Reading the interface between a minibinder and a bacterial NYN domain

The starting design is a 68-residue minibinder with two helices joined by a long, serine-rich loop. It sits against a mostly helical face of a bacterial NYN domain-containing protein.

Target: MAASTHAEPKHLVFQKVGIFVDAENIEMSSLNKHGGRTDYKKLLDHVGDREVIRILYYKPSYKDISKTFESFWLGLGGEFRQPEKNADSFLIVDAVTMADRMDVAILMGGDKDYLPLIWYLRSRGCRVEIWSWPETTSDQVKEAADVYVPMTTDFIIADSNNKKRNSNNRKKTTKKRTTKKASSK

Starting binder: MSRRRRRFIRLLERILREFQENASSYSSSSSSSSSSDWGFFSSADDNAYERRFARRVQRYLAEYRAAQ

Predicted starting complex, target first:
């Protein structure tokens, strides 16, 4: 019995949501293809009124986590899982462990290796949402999920240096190289 | 349907092997202090954590295979 809810999102009061972040899947595209850091605050606004019961972030231990992001995540009640290797395996086992306690599982990551997890969660009555960059998300994962939320550049944090540079880039183009003064007109 | 169950079983079997391999790398009978509230960084010396996850996976595999 599938999926008649695909037509529009429904915010059921008291839906319990687990959120599982495959950090490398999300953040490599943010940095390499979209020029910035992932805006998790704006992403998480899309959860809406649903009750987040756990938020877990999975990243190998040899990769750094900035102090700013760590403070933000812990302030949400978020948890970190940083094994030396196979971080995705810890995500899968945590999601399986929680399958009967969630109404919705949000998987932030689109690797095709998550396909059997998606099928399992749905077989337990869990609604599965995939939130990820289209270019790192397999078509099979998009089709298997109850909801696919494509990330866009709206979810990129512009650093203060990048913020100034982006503004200047726009102004340089507009000025047609007459002067170095951007929009100081 | 049984194809999806087989792929899920294979996924869990792969994960179990990964966790057991990691655990045996650190199965030396060293410290009993076992202070591994880990989630931050560092050394891959927390065999208790991976052993706990391996037991979860073994349990799920046994249950899932029995249910067919």
């Amino acid at each position: 019995m599938a999926a008649s809810t695909h037509a529009e999102p429904k915010h059921l009061v008291f839906q319990k949501v687990g959120i599982f972040v495959d950090a490398e899947n999300i953040e490599m595209s943010s940095l390499n293809k979209h020029g910035g850091r992932t805006d998790y605050k704006k992403l998480l606004d899309h959860v809406g009124d649903r009750e987040v019961i756990r938020i877990l972030y999975y990243k190998p231990s040899y990769k750094d986590i900035s102090k700013t992001f760590e403070s933000f995540w812990l302030g949400l009640g978020g948890e970190f899982r940083q094994p030396e290797k196979n971080a995705d395996s810890f995500l899968i086992v945590d999601a399986v462990t929680m399958a009967d306690r969630m109404d919705v599982a949000i998987l932030m990551g689109g690797d095709k290796d998550y396909l059997p997890l998606i099928w399992y969660l749905r077989s337990r009555g869990c609604r599965v949402e995939i939130w990820s960059w289209p270019e790192t998300t397999s078509d099979q994962v998009k089709e298997a999920a109850d909801v696919y939320v494509p990330m866009t550049t709206d979810f990129i944090i512009a650093d203060s240096n990048n913020k100034k540079r982006n503004s200047n880039n726009r102004k340089k183009t507009t000025k047609k190289r007459t002067t170095k003064k951007a929009s100081s007109k | 349907m049984s194809r999806r169950r087989r792929r899920f079983i294979r996924l869990l079997e792969r994960i179990l092997r990964e966790f057991q391999e990691n655990a045996s790398s650190y199965s030396s009978s060293s410290s009993s202090s076992s202070s591994s509230d880990w989630g931050f960084f560092s050394s891959a010396d927390d065999n208790a954590y991976e052993r706990r996850f391996a037991r979860r996976v073994q349990r799920y595999l046994a249950e899932y295979r029995a249910a067919q």

The binder's first helix runs from target W119 and P116, past I92, to S89 and N86. Its second lies along target F90, V93, D94, V96 and T97. All structures and changes in binding here are computed, and none has been checked by measurement. Each design is compared with the template, meaning the best design so far, and mutations always refer to the binder.

The first design is R14->N, replacing an arginine that forms a salt bridge with target D113. The binder bearing it is predicted to perform like the template. N14 has no steady target contact and the pose shifts, which suggests the bridge is dispensable. The template stays.

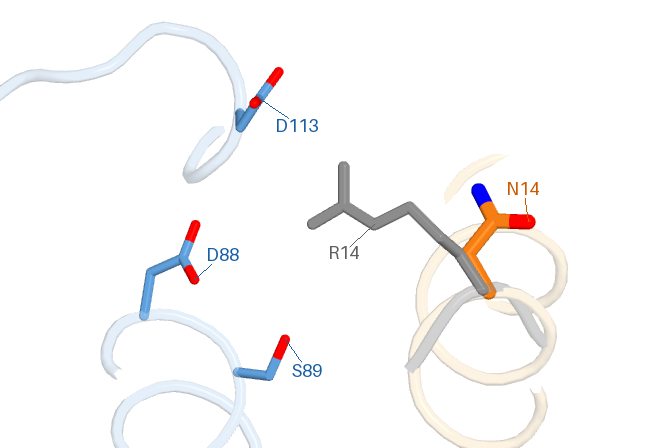
R14->N near target D88, S89 and D113, with the old side chain gray, the new one orange and target residues blue. Here and below, any dashes link polar atoms that lie close in one sampled model; some don't hold up in repeat predictions, and the text doesn't count them.

Next is E18->H. The glutamate rests against target N86 and hydrogen bonds to S89. When histidine is introduced, predicted binding declines. H18 still touches N86 but loses the hydrogen bond, perhaps because a rigid ring has fewer ways to reach the serine hydroxyl.

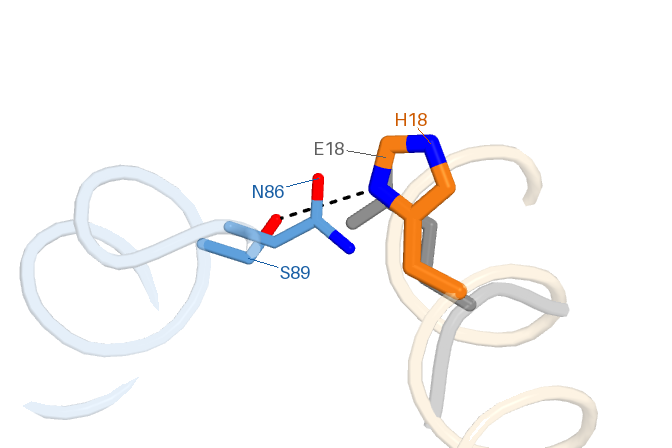
E18->H beside target N86 and S89.

I15->H, E18->I and F19->Y come together. Besides E18, they replace I15, which lies against target S89 and I92, and F19, which covers S89, F90 and V93. This variant is predicted to engage the target far less strongly than the template, and no reliable bound pose emerges. Adding polarity at two nonpolar contacts while removing a hydrogen-bonding group could explain it, but the effects can't be separated.

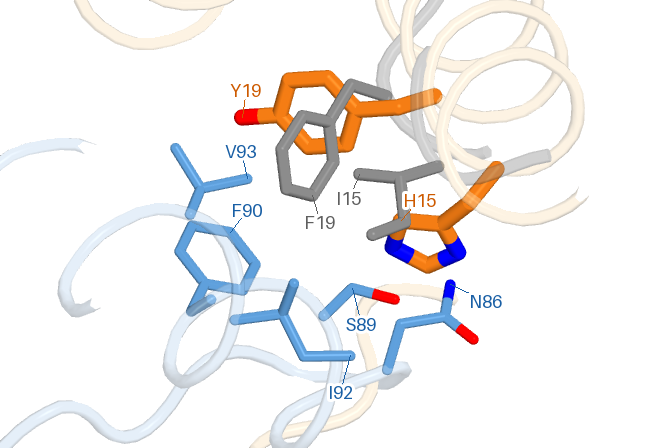
F19->Y and I15->H overlaid on the template's pose, with target S89, F90, I92 and V93.

Another design combines E18->D and F19->Y with E50->D, where the original glutamate leans on target F90. We'd expect its binding to be weaker than the template's. Both aspartates only graze their partners, the S89 hydrogen bond disappears, and Y19 keeps just F90. The pose shifts, and binder F53 loses touch with target D94. Aspartate is one carbon shorter than glutamate, so lost reach is a plausible contributor.

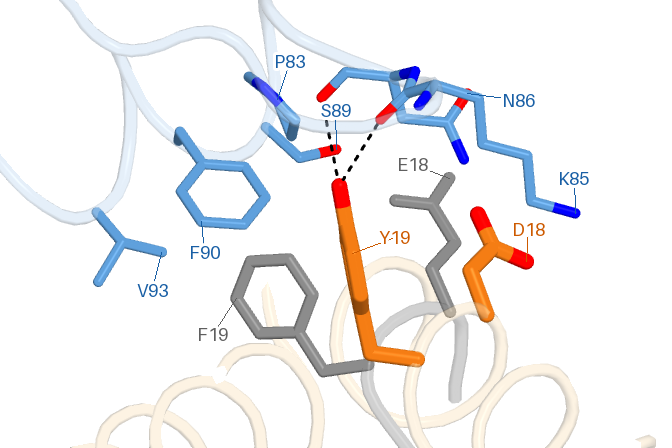
F19->Y and E18->D near target N86, S89, F90 and V93.

R56->K changes an arginine that lies on target V93 and forms a salt bridge with D94. Applied to the template, it strongly disfavors predicted binding, leaving no dependable pose. Lysine keeps the charge, so the difference may lie in arginine's reach and its flat, multiply hydrogen-bonding tip.

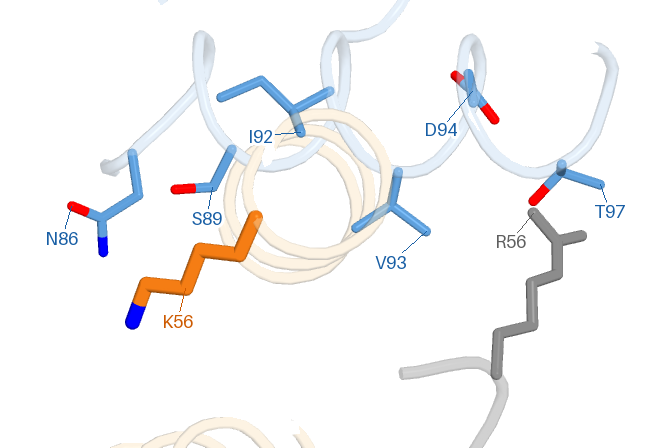
R56->K overlaid on the template's pose, near target V93, D94 and T97.

R14->Y returns to the partner of target D113. Built from the template, this variant is predicted to be much the weaker binder, and it can't be placed with confidence. Asparagine also gives up the salt bridge, at no apparent cost, so the bulky ring is the likelier problem.

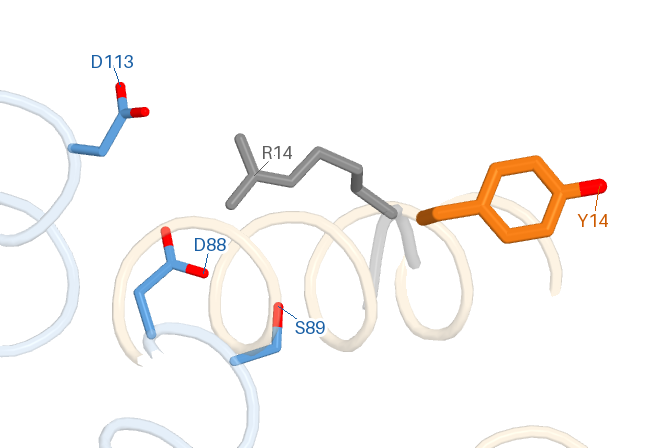
R14->Y overlaid on the template's pose, near target D88, S89 and D113.

R4->F, E50->I and Y60->R alter residues that touch target W119, F90, and the V96 and T97 pair, respectively. The binder bearing all three is predicted to underperform the template badly. With no trustworthy pose, there are no contacts to show which mutation is responsible.

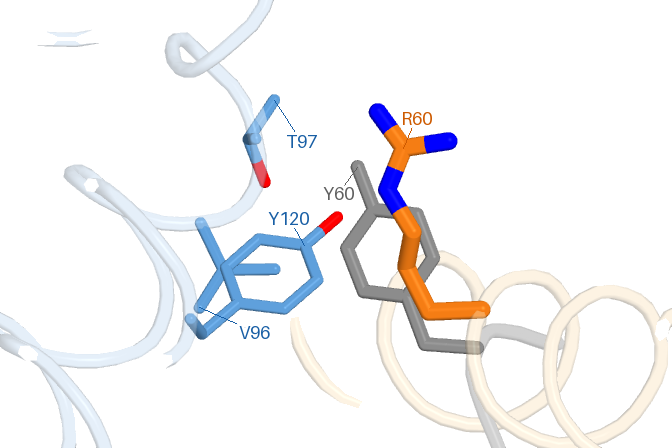
Y60->R with target V96, T97 and Y120.

Now Y60->R is tried alone, removing the ring that lies over target V96 and T97. When it is introduced, predicted binding holds steady, and the template is unchanged. R60 keeps the V96 contact, probably through the nonpolar stem of its side chain. That points to R4->F, E50->I or the combination as the previous design's trouble.

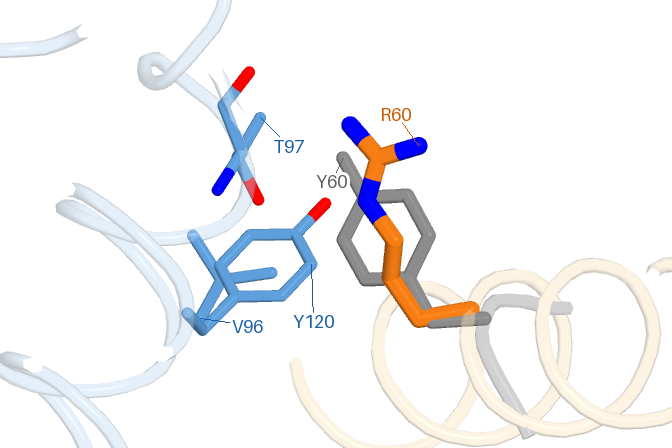
The single mutation Y60->R beside target V96, T97 and Y120.

I15->Q, F19->V and Y60->W change the contacts with target S89, I92, F90 and V93 on the first helix, and with V96 and T97 on the second. The variant is modelled as engaging the target far less strongly, with no convincing pose. A polar residue at 15, a small one at 19 and a larger one at 60 could each disturb the fit.

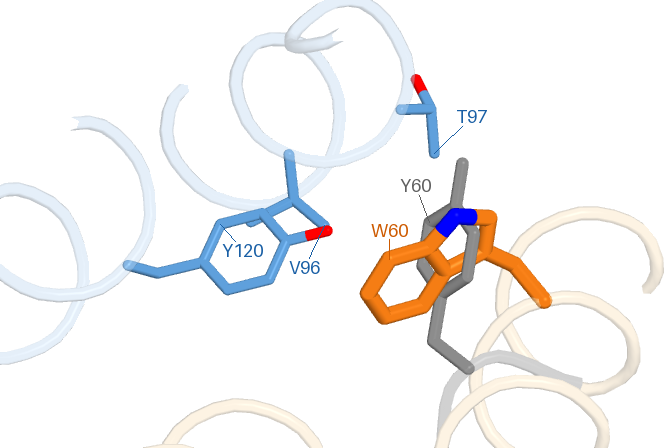
Y60->W overlaid on the template's pose, near target V96, T97 and Y120.

F8->Y, F19->V and Y49->I follow. F8 nestles among target V96, P116 and Y120, F19 covers the patch around F90, and Y49 touches R81. We'd expect much weaker binding than the template's, and again no pose is reliable. Both designs containing V19 fare poorly, though neither isolates it. A hydroxyl at 8 may also be awkward in such nonpolar surroundings.

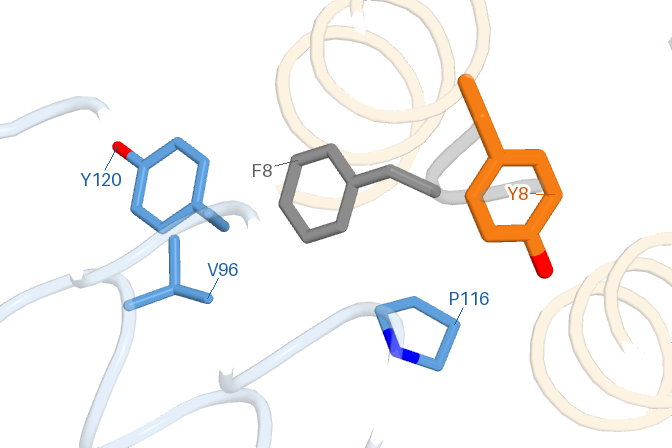
F8->Y overlaid on the template's pose, among target V96, P116 and Y120.

R7->A trims an arginine that rests on target W119. Applied to the template, it favors predicted binding, and this design becomes the new template. A7 touches target P116, so a small side chain may let the helix settle more comfortably there. The bridge from binder R14 to target D113 disappears, another sign that it is optional.

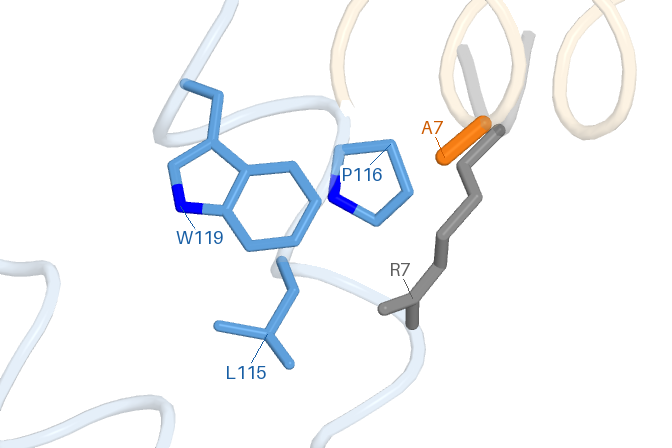
R7->A near target L115, P116 and W119.

E18->R, N22->D and F53->Y go in together. E18 contacts target N86 and S89, N22 only brushes K85 and N86, and F53 lies across F90, V93 and D94. This variant is predicted to bind more strongly than the template and replaces it. R18 keeps both contacts, including the S89 hydrogen bond, and adds a salt bridge to target D88. D22 pairs with K85 and hydrogen bonds to N86. Y53 preserves the ring's packing and adds a hydrogen bond to D94, while binder Y49 loses a contact it had picked up with F90. Better polar pairing is the likely reason, though no single mutation can take the credit.

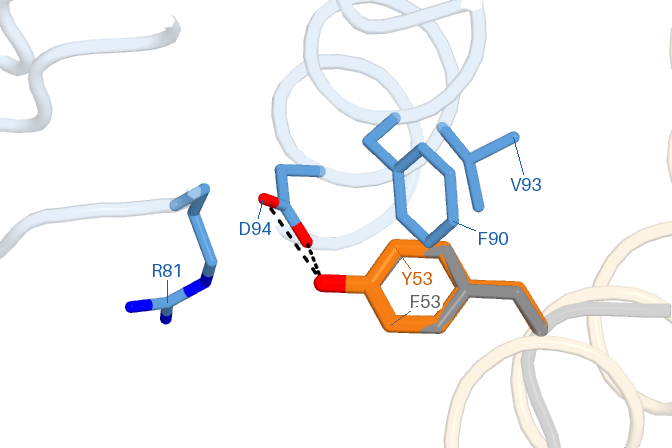
F53->Y with target R81, F90, V93 and D94.

Y53->I then replaces that tyrosine, with its contacts to target F90, V93 and D94. The binder bearing it is predicted to fall far below the template. I53 reaches only V93. Binder Y49 regains F90, but R56 loses its bridge to D94 and D22 its packing against K85. Since phenylalanine and tyrosine both span this patch, a broad ring seems to matter more here than hydrophobicity alone.

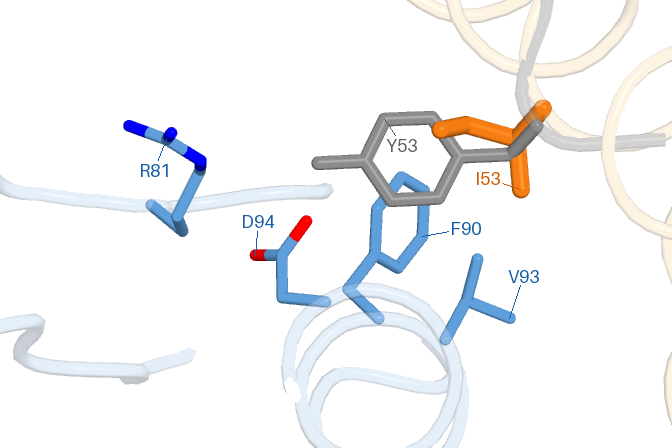
Y53->I with target R81, F90, V93 and D94.

The next design has F8->V, Y49->K and Y60->R. In the template, F8 touches target V96, P116 and Y120, Y49 just skims F90, and Y60 rests on V96 and T97, hydrogen bonding to the latter. When these mutations are introduced, predicted binding improves, and all three are carried forward. V8 keeps P116 and Y120, K49 has no steady contact, and R60 lies on V96 and hydrogen bonds to the T97 backbone. Binder A7 gains W119, while D22 loses its packing on K85 and R56 loses its bonds to D94 and T97.

The contacts don't readily explain this gain, and Y60->R alone was neutral in an earlier template. Losing the R56 bridge here also cautions against blaming that bridge alone for the lysine result.

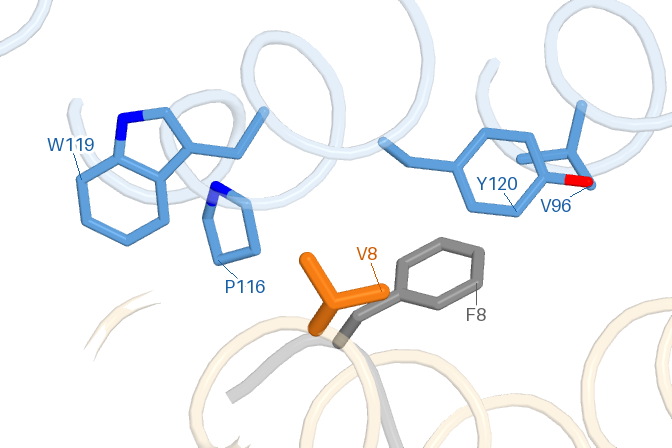
F8->V among target V96, P116, W119 and Y120.

R4->Y, V8->Y and L11->F all sit on the first helix, where R4 touches target W119, V8 touches P116 and Y120, and L11 touches I92 and P116. The variant is predicted to engage the target far more weakly than the template, without a credible pose. Three new rings may crowd this end of the interface. Tyrosine at 8 and a ring at 4 each appeared in an earlier poor design, but never alone.

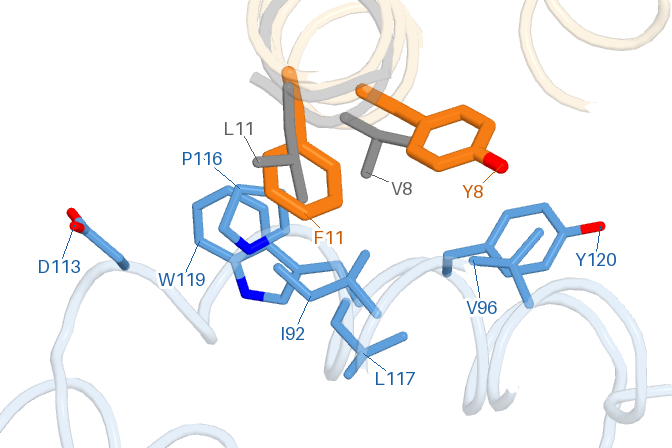
L11->F and V8->Y overlaid on the template's pose, near target I92, V96, P116 and Y120.

I15->V shortens the residue on target S89 and I92, and comes with Y26->F and S29->R at loop positions that have no steady target contact. We'd expect binding on par with the template's, so none is kept. V15 retains both contacts, suggesting that a slightly smaller nonpolar side chain suffices. The loop residues remain unengaged, and binder R18 regains the bridge to D88, which had lapsed in the template.

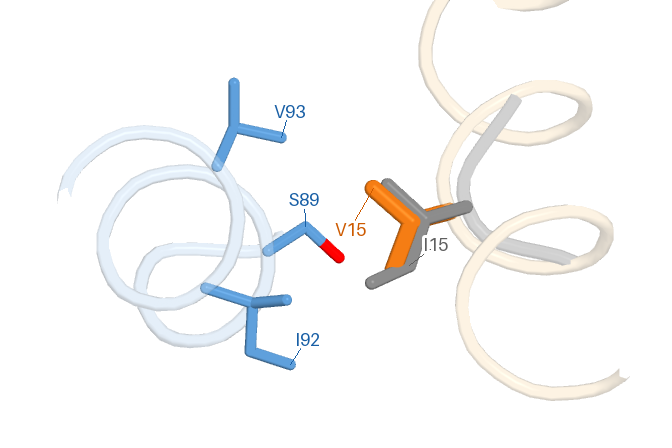
I15->V beside target S89, I92 and V93.

Y26->F by itself removes a hydroxyl from one of those loop residues. Applied to the template, it is predicted to be binding-neutral. F26 makes no lasting contact either, so the target probably has little chance to sense the difference.

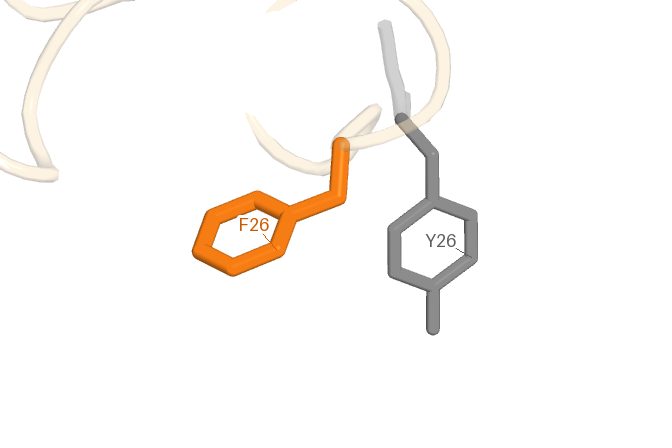
Y26->F, with no target residue close enough to be drawn.

F19->L replaces a ring that now touches target S89 and F90. This variant is predicted to be neither stronger nor weaker than the template, which stays. L19 keeps only F90, and binder E50 gains a contact with that same residue. A sizeable aliphatic side chain apparently can stand in for the ring.

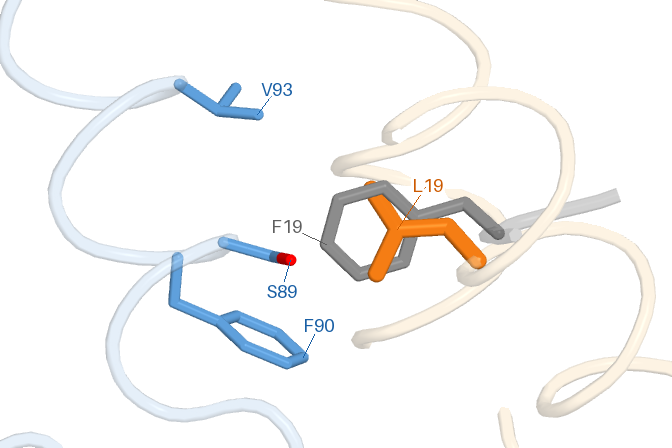
F19->L beside target S89, F90 and V93.

The best design overall carries R7->A, F8->V, E18->R, N22->D, Y49->K, F53->Y and Y60->R. Its modelled interface is confident, and it is predicted to bind far better than the start.

Final binder: MSRRRRAVIRLLERILRRFQEDASSYSSSSSSSSSSDWGFFSSADDNAKERRYARRVQRRLAEYRAAQ

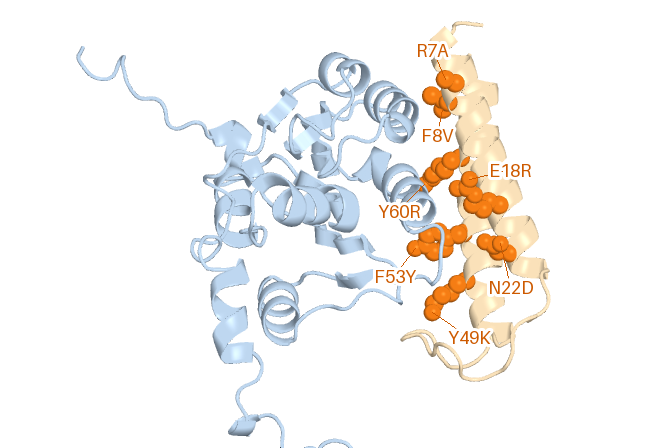
The final complex, with the target pale blue, the binder pale orange and side chains that differ from the start as orange spheres.

For this target, the predictions favor modest nonpolar side chains along the first helix: alanine at 7 against target P116 and W119, valine at 8 against P116 and Y120, leucine at 11 and isoleucine or valine at 15 against I92, and phenylalanine or leucine at 19 against F90. Toward the end of that helix, they favor a long residue at 18 that can hydrogen bond to target S89, with aspartate at 22 facing K85.

On the second helix, they favor an aromatic at 53 across target F90, V93 and D94, with tyrosine adding a hydrogen bond. Arginine is best left at 56, and either arginine or tyrosine can cover target V96 from 60. Binder R4, W38, V57 and Y64 complete the modelled interface, against target W119, R81 to P83, V93 and Y120 respectively, though the last three were never varied.

The clearest things to avoid are isoleucine at 53, lysine at 56, tyrosine at 14 and histidine at 18. Polar residues at 15, valine or tyrosine at 19, tyrosine at 8 and new rings at 4 or 11 are also suspect, but that evidence comes only from combined mutations.